Mutating a minibinder against a SMODS-associating effector protein

The target is the SMODS-associating 2TM beta-strand rich effector domain-containing protein from Pseudomonadota.

Target sequence: MNSYVITLLQGSTPIAAWGAVLSTLLAVIKIWEVWRARIRIEVGYNFTSNEHIGNQVIIRNLGATPLIITYWELVWCERKLLRWEQSRSINAEENVEDIKLAGHSSITLSFTEMQHFKTSPAALKGRTIYLRLYLAGRSRPIKRKVYD

Starting minibinder: GELSDAEQESAHLLANAYFANRLIARLEALLRATPGGPPEERQRYRDKLRYTQAHLRNLRRQASPDDRRIVDRMIALFEAQ

Modelled complex:
Amino acid sequence: MNSYVITLLQGSTPIAAWGAVLSTLLAVIKIWEVWRARIRIEVGYNFTSNEHIGNQVIIRNLGATPLIITYWELVWCERKLLRWEQSRSINAEENVEDIKLAGHSSITLSFTEMQHFKTSPAALKGRTIYLRLYLAGRSRPIKRKVYD
Amino acid sequence: GELSDAEQESAHLLANAYFANRLIARLEALLRATPGGPPEERQRYRDKLRYTQAHLRNLRRQASPDDRRIVDRMIALFEAQ
Repeated sequence: MNSYVITLLQGSTPIAAWGAVLSTLLAVIKIWEVWRARIRIEVGYNFTSNEHIGNQVIIRNLGATPLIITYWELVWCERKLLRWEQSRSINAEENVEDIKLAGHSSITLSFTEMQHFKTSPAALKGRTIYLRLYLAGRSRPIKRKVYD
Repeated sequence: GELSDAEQESAHLLANAYFANRLIARLEALLRATPGGPPEERQRYRDKLRYTQAHLRNLRRQASPDDRRIVDRMIALFEAQ
């Protein structure tokens, strides 16, 4: 074997190999830490036909990190050709205030009386209900399916 | 029931348009009341305003011609405040 090649491999292999291993390990740890700290939100529902009891949409923070929900809206989306279009939305006056949602906790949004909505197939007309959540510190909303 | 499904949907749409106008008015009042406030907080209020205005435009687009005229009157009344 060429002595120049052996010298480069020996001189670079111990230090470069350690550097590559450590850099790879640190990248894996960073990716794993980001995945652990990622936002984990589950959305549930409880619908009734009685508009006095109303409909509920439950936002569950499954992660350990507290969240601040700065704005939310309920949207109805339908597929048009090769895209989804928003055809209806519901908002609430409560959006003036932020919602603080602790880790491993939930909050319930209630839709009663004039904010009640029907969920029968005839009322949905093939649309899917999503909850769009805007979080503090993030520029893009998170969209979660509620019902179809 | 005296109200048809269409009349119920109209009432629901108009109520949501009213609530959207109320939210816009509250956000504008907060922005006027805090002109020297923290820029990040003021930006959050401006973002909420933008989202709510888009929501109101979507409600207006969904409305029947008669309901759309009512929504436009609501907007004008809230702007006159």

All structures here are computed, and every judgment of binding rests on those modelled interfaces rather than on measurement.

The first mutation, H55F, is predicted to render the binder neither more nor less potent. His55, in binder helix 2, hydrogen bonds to target Ser89 and lies along the strand from Ser89 to Asn91. Phenylalanine cannot make the bond but covers the same residues, suggesting that the ring matters more than its polarity. The starting design remains the template, the best design so far, from which each mutant is made.

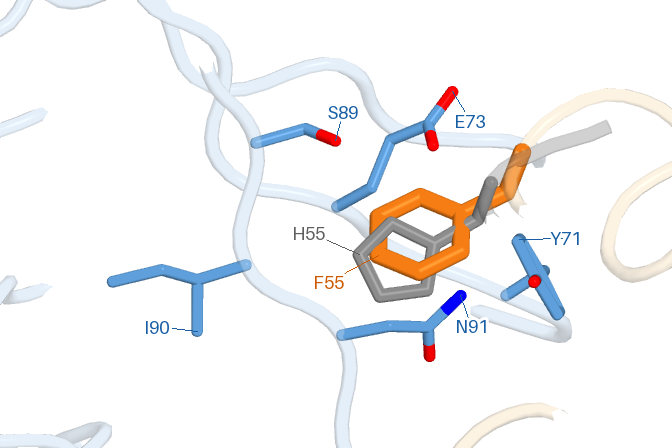
H55F beside target Ser89, Ile90 and Asn91, with the old side chain gray, the new one orange and target residues blue. Dashes in these pictures mark polar contacts in a single prediction; some don't hold up in repeat predictions, and the text doesn't count them.

Versus the template, V71I is predicted to bind about equally well. Neither valine nor the slightly larger isoleucine makes lasting contact with the target from this site in binder helix 3. The mutation is not kept.

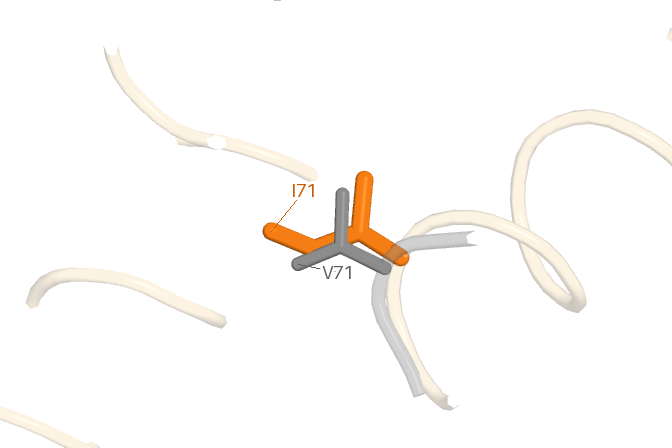
V71I, with no target residue near enough to draw.

K48R is a predicted loss for binding. Lys48, in binder helix 2, forms a salt bridge with target Asp98 and hydrogen bonds to the target backbone at Thr70, Asn95 and Val96. Arginine retains the bridge but loses the Val96 bond, and polar contacts from binder Arg44, Thr52 and Gln62 also disappear. Its broad, flat guanidinium group may fit poorly where a compact ammonium group sits comfortably. Lysine stays.

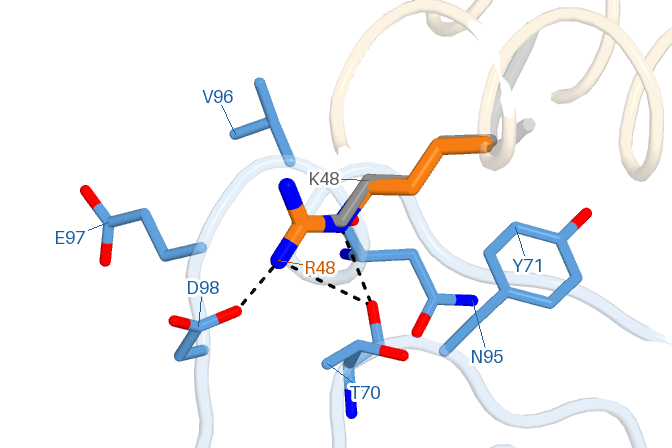
K48R among target Thr70, Tyr71, Asn95, Val96 and Asp98.

Y51M is expected to disfavor complex formation. Tyr51, in binder helix 2, rests against target Tyr71 and Tyr134. Methionine reaches the same partners, and binder Phe19 gains contact with target Met114, but a flexible chain probably matches these aromatic neighbors less well than a rigid ring. Tyrosine is retained.

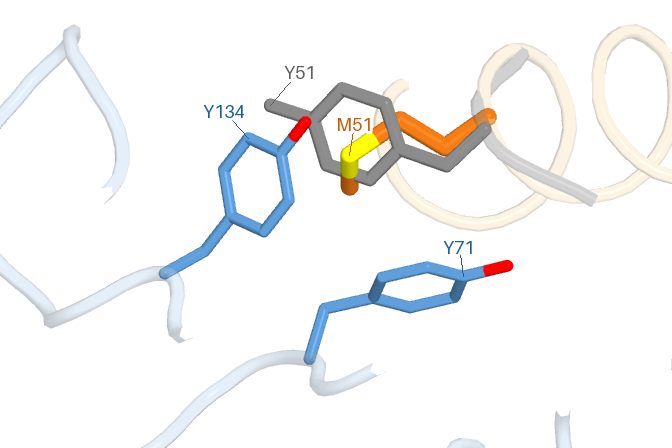
Y51M beside target Tyr71 and Tyr134.

R26L renders the binder less potent in the prediction. In binder helix 1, leucine touches target Val96 just as arginine does. Nearby, however, binder Arg22 and Leu23 no longer lie against target Glu93, and Leu23 also leaves target Asn95. The cost may come from this loosening around the site, and the mutant is set aside.

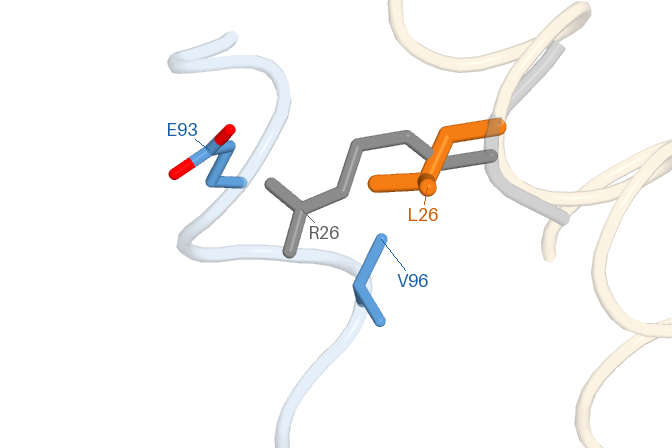
R26L near target Glu93 and Val96.

Compared with the template, D5W/Q8W has about the same computed binding. In binder helix 1, Asp5 forms a salt bridge and Gln8 a hydrogen bond with target Lys118. The tryptophans instead spread over target Phe117, Lys118, Ala123 and Lys125, while binder Phe19 and Gln62 lose contacts. Added surface appears to offset the lost interactions, and the template is unchanged.

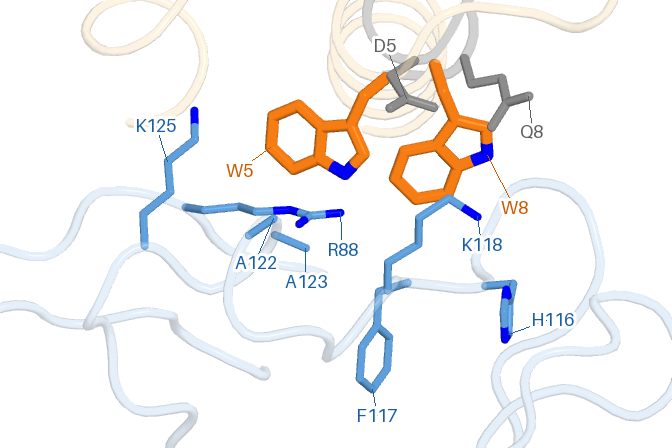
D5W/Q8W with target Phe117, Lys118, Ala123 and Lys125.

K48D amounts to a large loss in predicted binding. The mutant cannot be placed reliably on the target, so its contacts are unknown. A short, negative side chain would presumably repel target Asp98, and it cannot donate the hydrogen bonds that lysine gives to the target backbone. It is discarded.

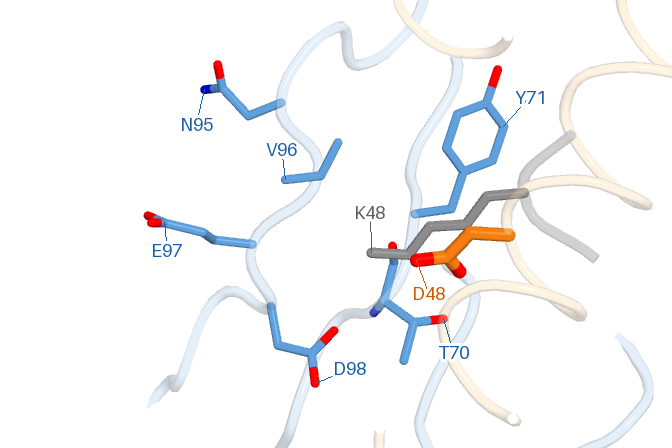
K48D with target Thr70, Asn95, Val96 and Asp98.

R44T is expected to leave complex formation essentially unaffected. Arg44, in binder helix 2, pairs with target Asp98, whereas threonine touches target Thr70. This salt bridge seems dispensable, perhaps because binder Lys48 already serves the same carboxylate. The template keeps arginine.

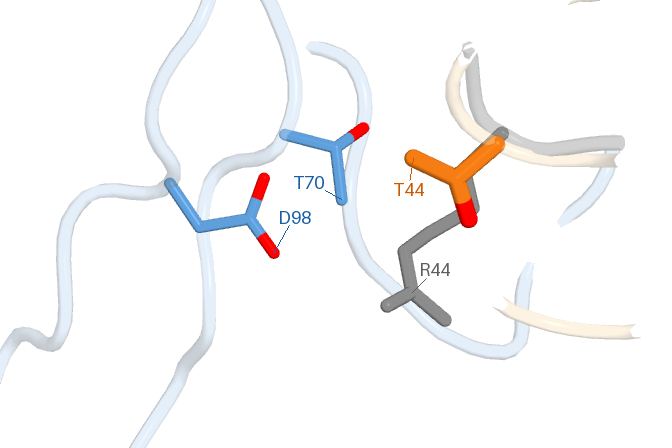
R44T beside target Thr70 and Asp98.

K48N is predicted to make the binder less potent. Asparagine still hydrogen bonds to the target backbone at Thr70 and Asn95, but gives up the Val96 bond and the Asp98 salt bridge. New contacts elsewhere, including a bridge from binder Glu9 to target Arg127, do not make up the difference. Lysine stays, and the substitutions together suggest that its charge, reach and shape all count.

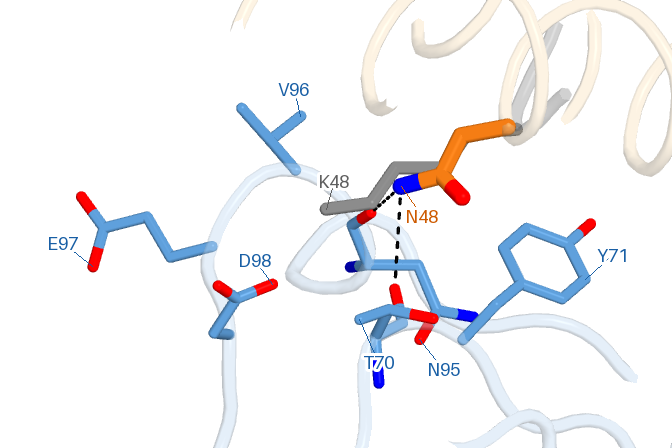
K48N among target Thr70, Tyr71, Asn95, Val96 and Asp98.

Versus the template, F19K/H55F is predicted to bind better. In binder helix 1, Phe19 leans on target Gln115, whereas Lys19 hydrogen bonds to the backbone of target Ile90. Binder Phe55 gives up histidine's hydrogen bond and lies along target Ser87 to Ile90. Binder Asn16 gains a bond to the backbone of target Arg88, although some contact with target Glu93 is lost. Since H55F alone makes little difference, the gain probably depends on Lys19, either by itself or together with Phe55. This mutant becomes the template.

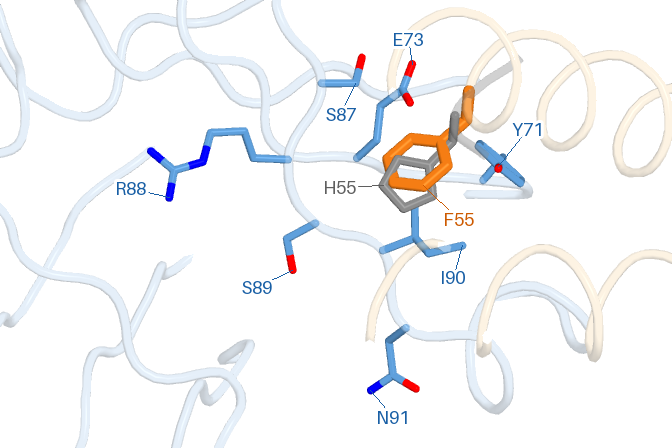
H55F, from F19K/H55F, beside target Ser87 through Asn91.

L59M is a large computed loss for binding. Leu59, in binder helix 2, only grazes target Ser87 and Arg88, and methionine only grazes target Ser89. Yet the newly acquired bonds from binder Asn16 and Lys19 vanish, and several contacts of the starting design return. Branched leucine may help hold the template's arrangement despite offering the target little surface, and it is retained.

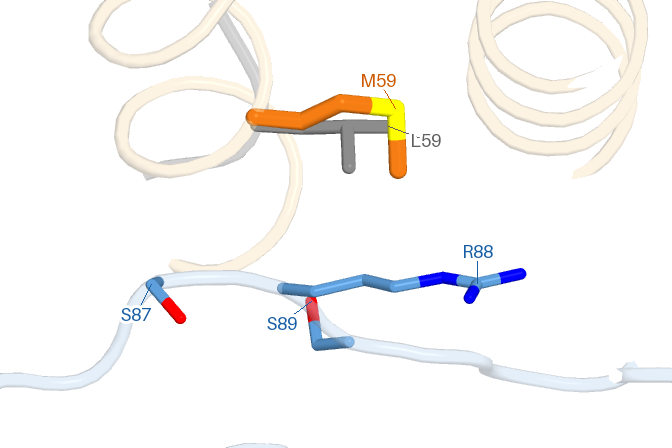
L59M near target Ser87, Arg88 and Ser89.

E28R/V71I is expected to strongly disfavor complex formation. Neither site, in binder helices 1 and 3 respectively, touches the target consistently before or after mutation. Binder Lys19 loses its bond to target Ile90 while binder Gln62 gains one to target Gln86, which hardly explains so large an effect. V71I is neutral in the starting design, so the charge reversal is the likelier cause, though it is not tested alone. Neither mutation is kept.

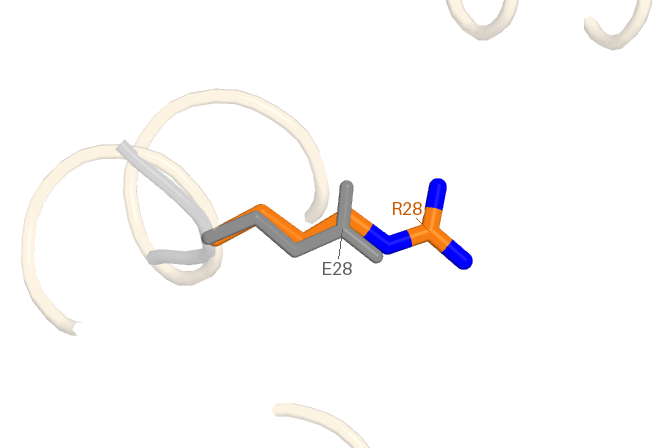
E28R, from E28R/V71I, with no target residue near enough to draw.

R26Q is predicted to render the binder far more potent. In the current template, binder Arg26 forms a salt bridge with target Glu93 and touches target Val96. Glutamine keeps only the Val96 contact, and the binder shifts on the target. Binder His12 now meets target Ile90, binder Asn16 hydrogen bonds to target Asn91, and binder Lys19 pairs with target Glu94. The earlier bonds from Asn16 and Lys19 to the target backbone are lost, as is that from binder Thr52 to target Tyr71.

The benefit plausibly comes from this resettling of helix 1. Removing arginine may not suffice, since leucine fares poorly here in the starting design. Glutamine's polarity, the presence of Lys19 and Phe55, or both could account for the difference. R26Q joins the template.

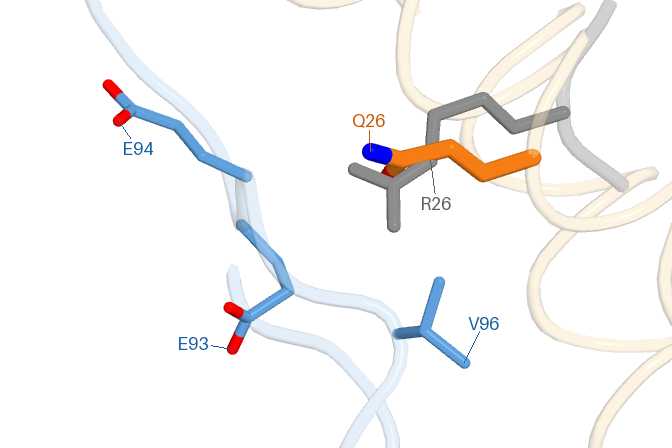
R26Q beside target Glu93, Glu94 and Val96.

Against this template, K19V/F55Y is predicted to bind far worse. Binder Val19 touches target Ala92 but cannot reproduce lysine's salt bridge with target Glu94. Binder Tyr55 adds hydrogen bonds to the target backbone at Ser89 and Asn91, but leaves target Glu73 and Ala92, which phenylalanine covers. Binder Asp5 and Asn16 also lose their links to target Lys118 and Asn91, while other contacts form. The missing charge is a plausible cause, but the mutations cannot be separated, and both are dropped.

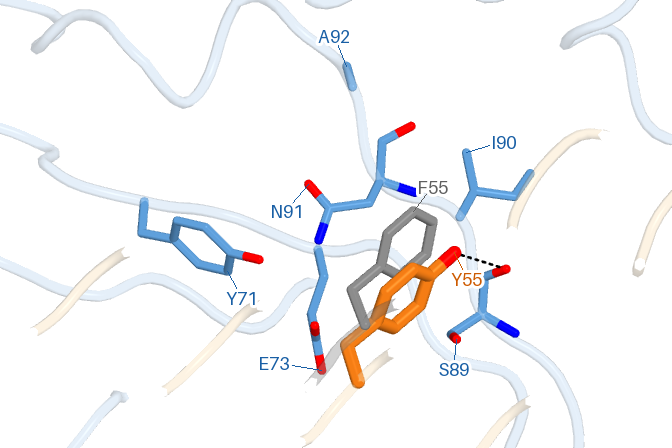
F55Y, from K19V/F55Y, with target Glu73 and Ser89 through Ala92.

D5S/H12Y represents a large loss in modelled binding. In binder helix 1, Ser5 abandons the salt bridge to target Lys118. Binder Tyr12 still touches target Ile90 and Gln115, but trades histidine's hydrogen bond to target Asn91 for one to the backbone of target His116. Binder Gln8, Ala15 and Asn16 lose contacts too. The larger ring may displace the helix, or serine may leave its end unanchored, lacking the surface that tryptophan supplies. The template stands.

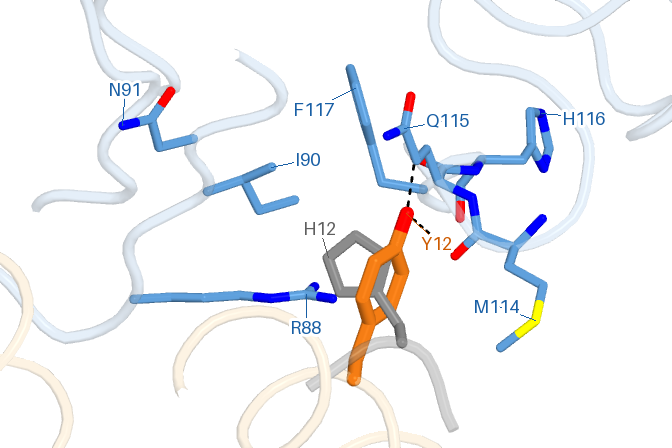
H12Y, from D5S/H12Y, among target Ile90, Asn91, Gln115, His116 and Phe117.

A15W is expected to leave complex formation about unchanged. Ala15, in binder helix 1, touches target Met114, and tryptophan extends that contact to target Gln115. Meanwhile binder Asn16 loses its hydrogen bonds to target Asn91 and Gln115. The effects appear to cancel, and alanine stays.

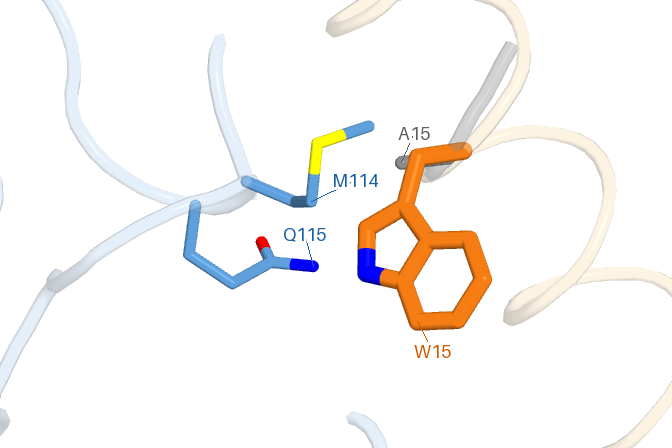
A15W beside target Met114 and Gln115.

The best design is therefore F19K/R26Q/H55F, which has a confidently modelled interface and far better predicted binding than the start.

Final sequence: GELSDAEQESAHLLANAYKANRLIAQLEALLRATPGGPPEERQRYRDKLRYTQAFLRNLRRQASPDDRRIVDRMIALFEAQ

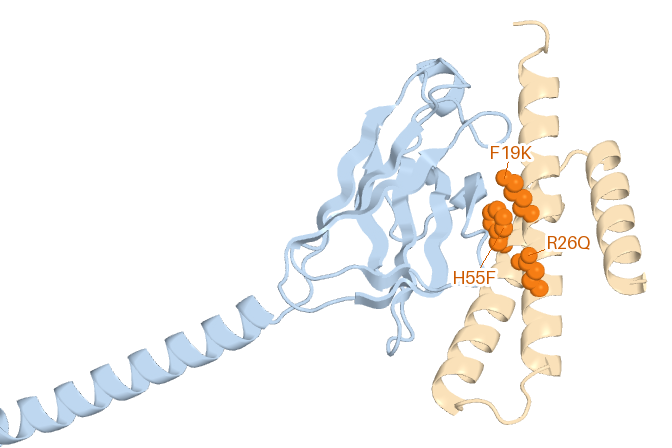
The final complex, with the target pale blue, the binder pale orange and the side chains of F19K/R26Q/H55F as orange spheres.

For this target, the predictions favor a binder that engages through helices 1 and 2. Helix 2 needs lysine at position 48, where it reaches target Asp98 and the surrounding backbone; arginine, asparagine and especially aspartate are poorer. Binder position 51 does better with tyrosine than methionine against target Tyr71 and Tyr134, and phenylalanine at position 55 suits the target strand around Ser89. On helix 1, the favored combination is lysine at 19, facing target Glu94, and neutral, polar glutamine at 26, beside target Val96. Binder Leu23 and Leu27 also cover that valine, while binder His12 and Asn16 hydrogen bond to target Asn91.

Extra bulk at binder positions 5, 8 and 15 brings no predicted benefit, and arginine at 44 appears replaceable, at least in the starting design. The predictions argue against R26L in that design and against K19V/F55Y and D5S/H12Y in the final one. They also favor leaving binder Leu59, and probably Glu28, alone, even though these residues make little or no contact with the target.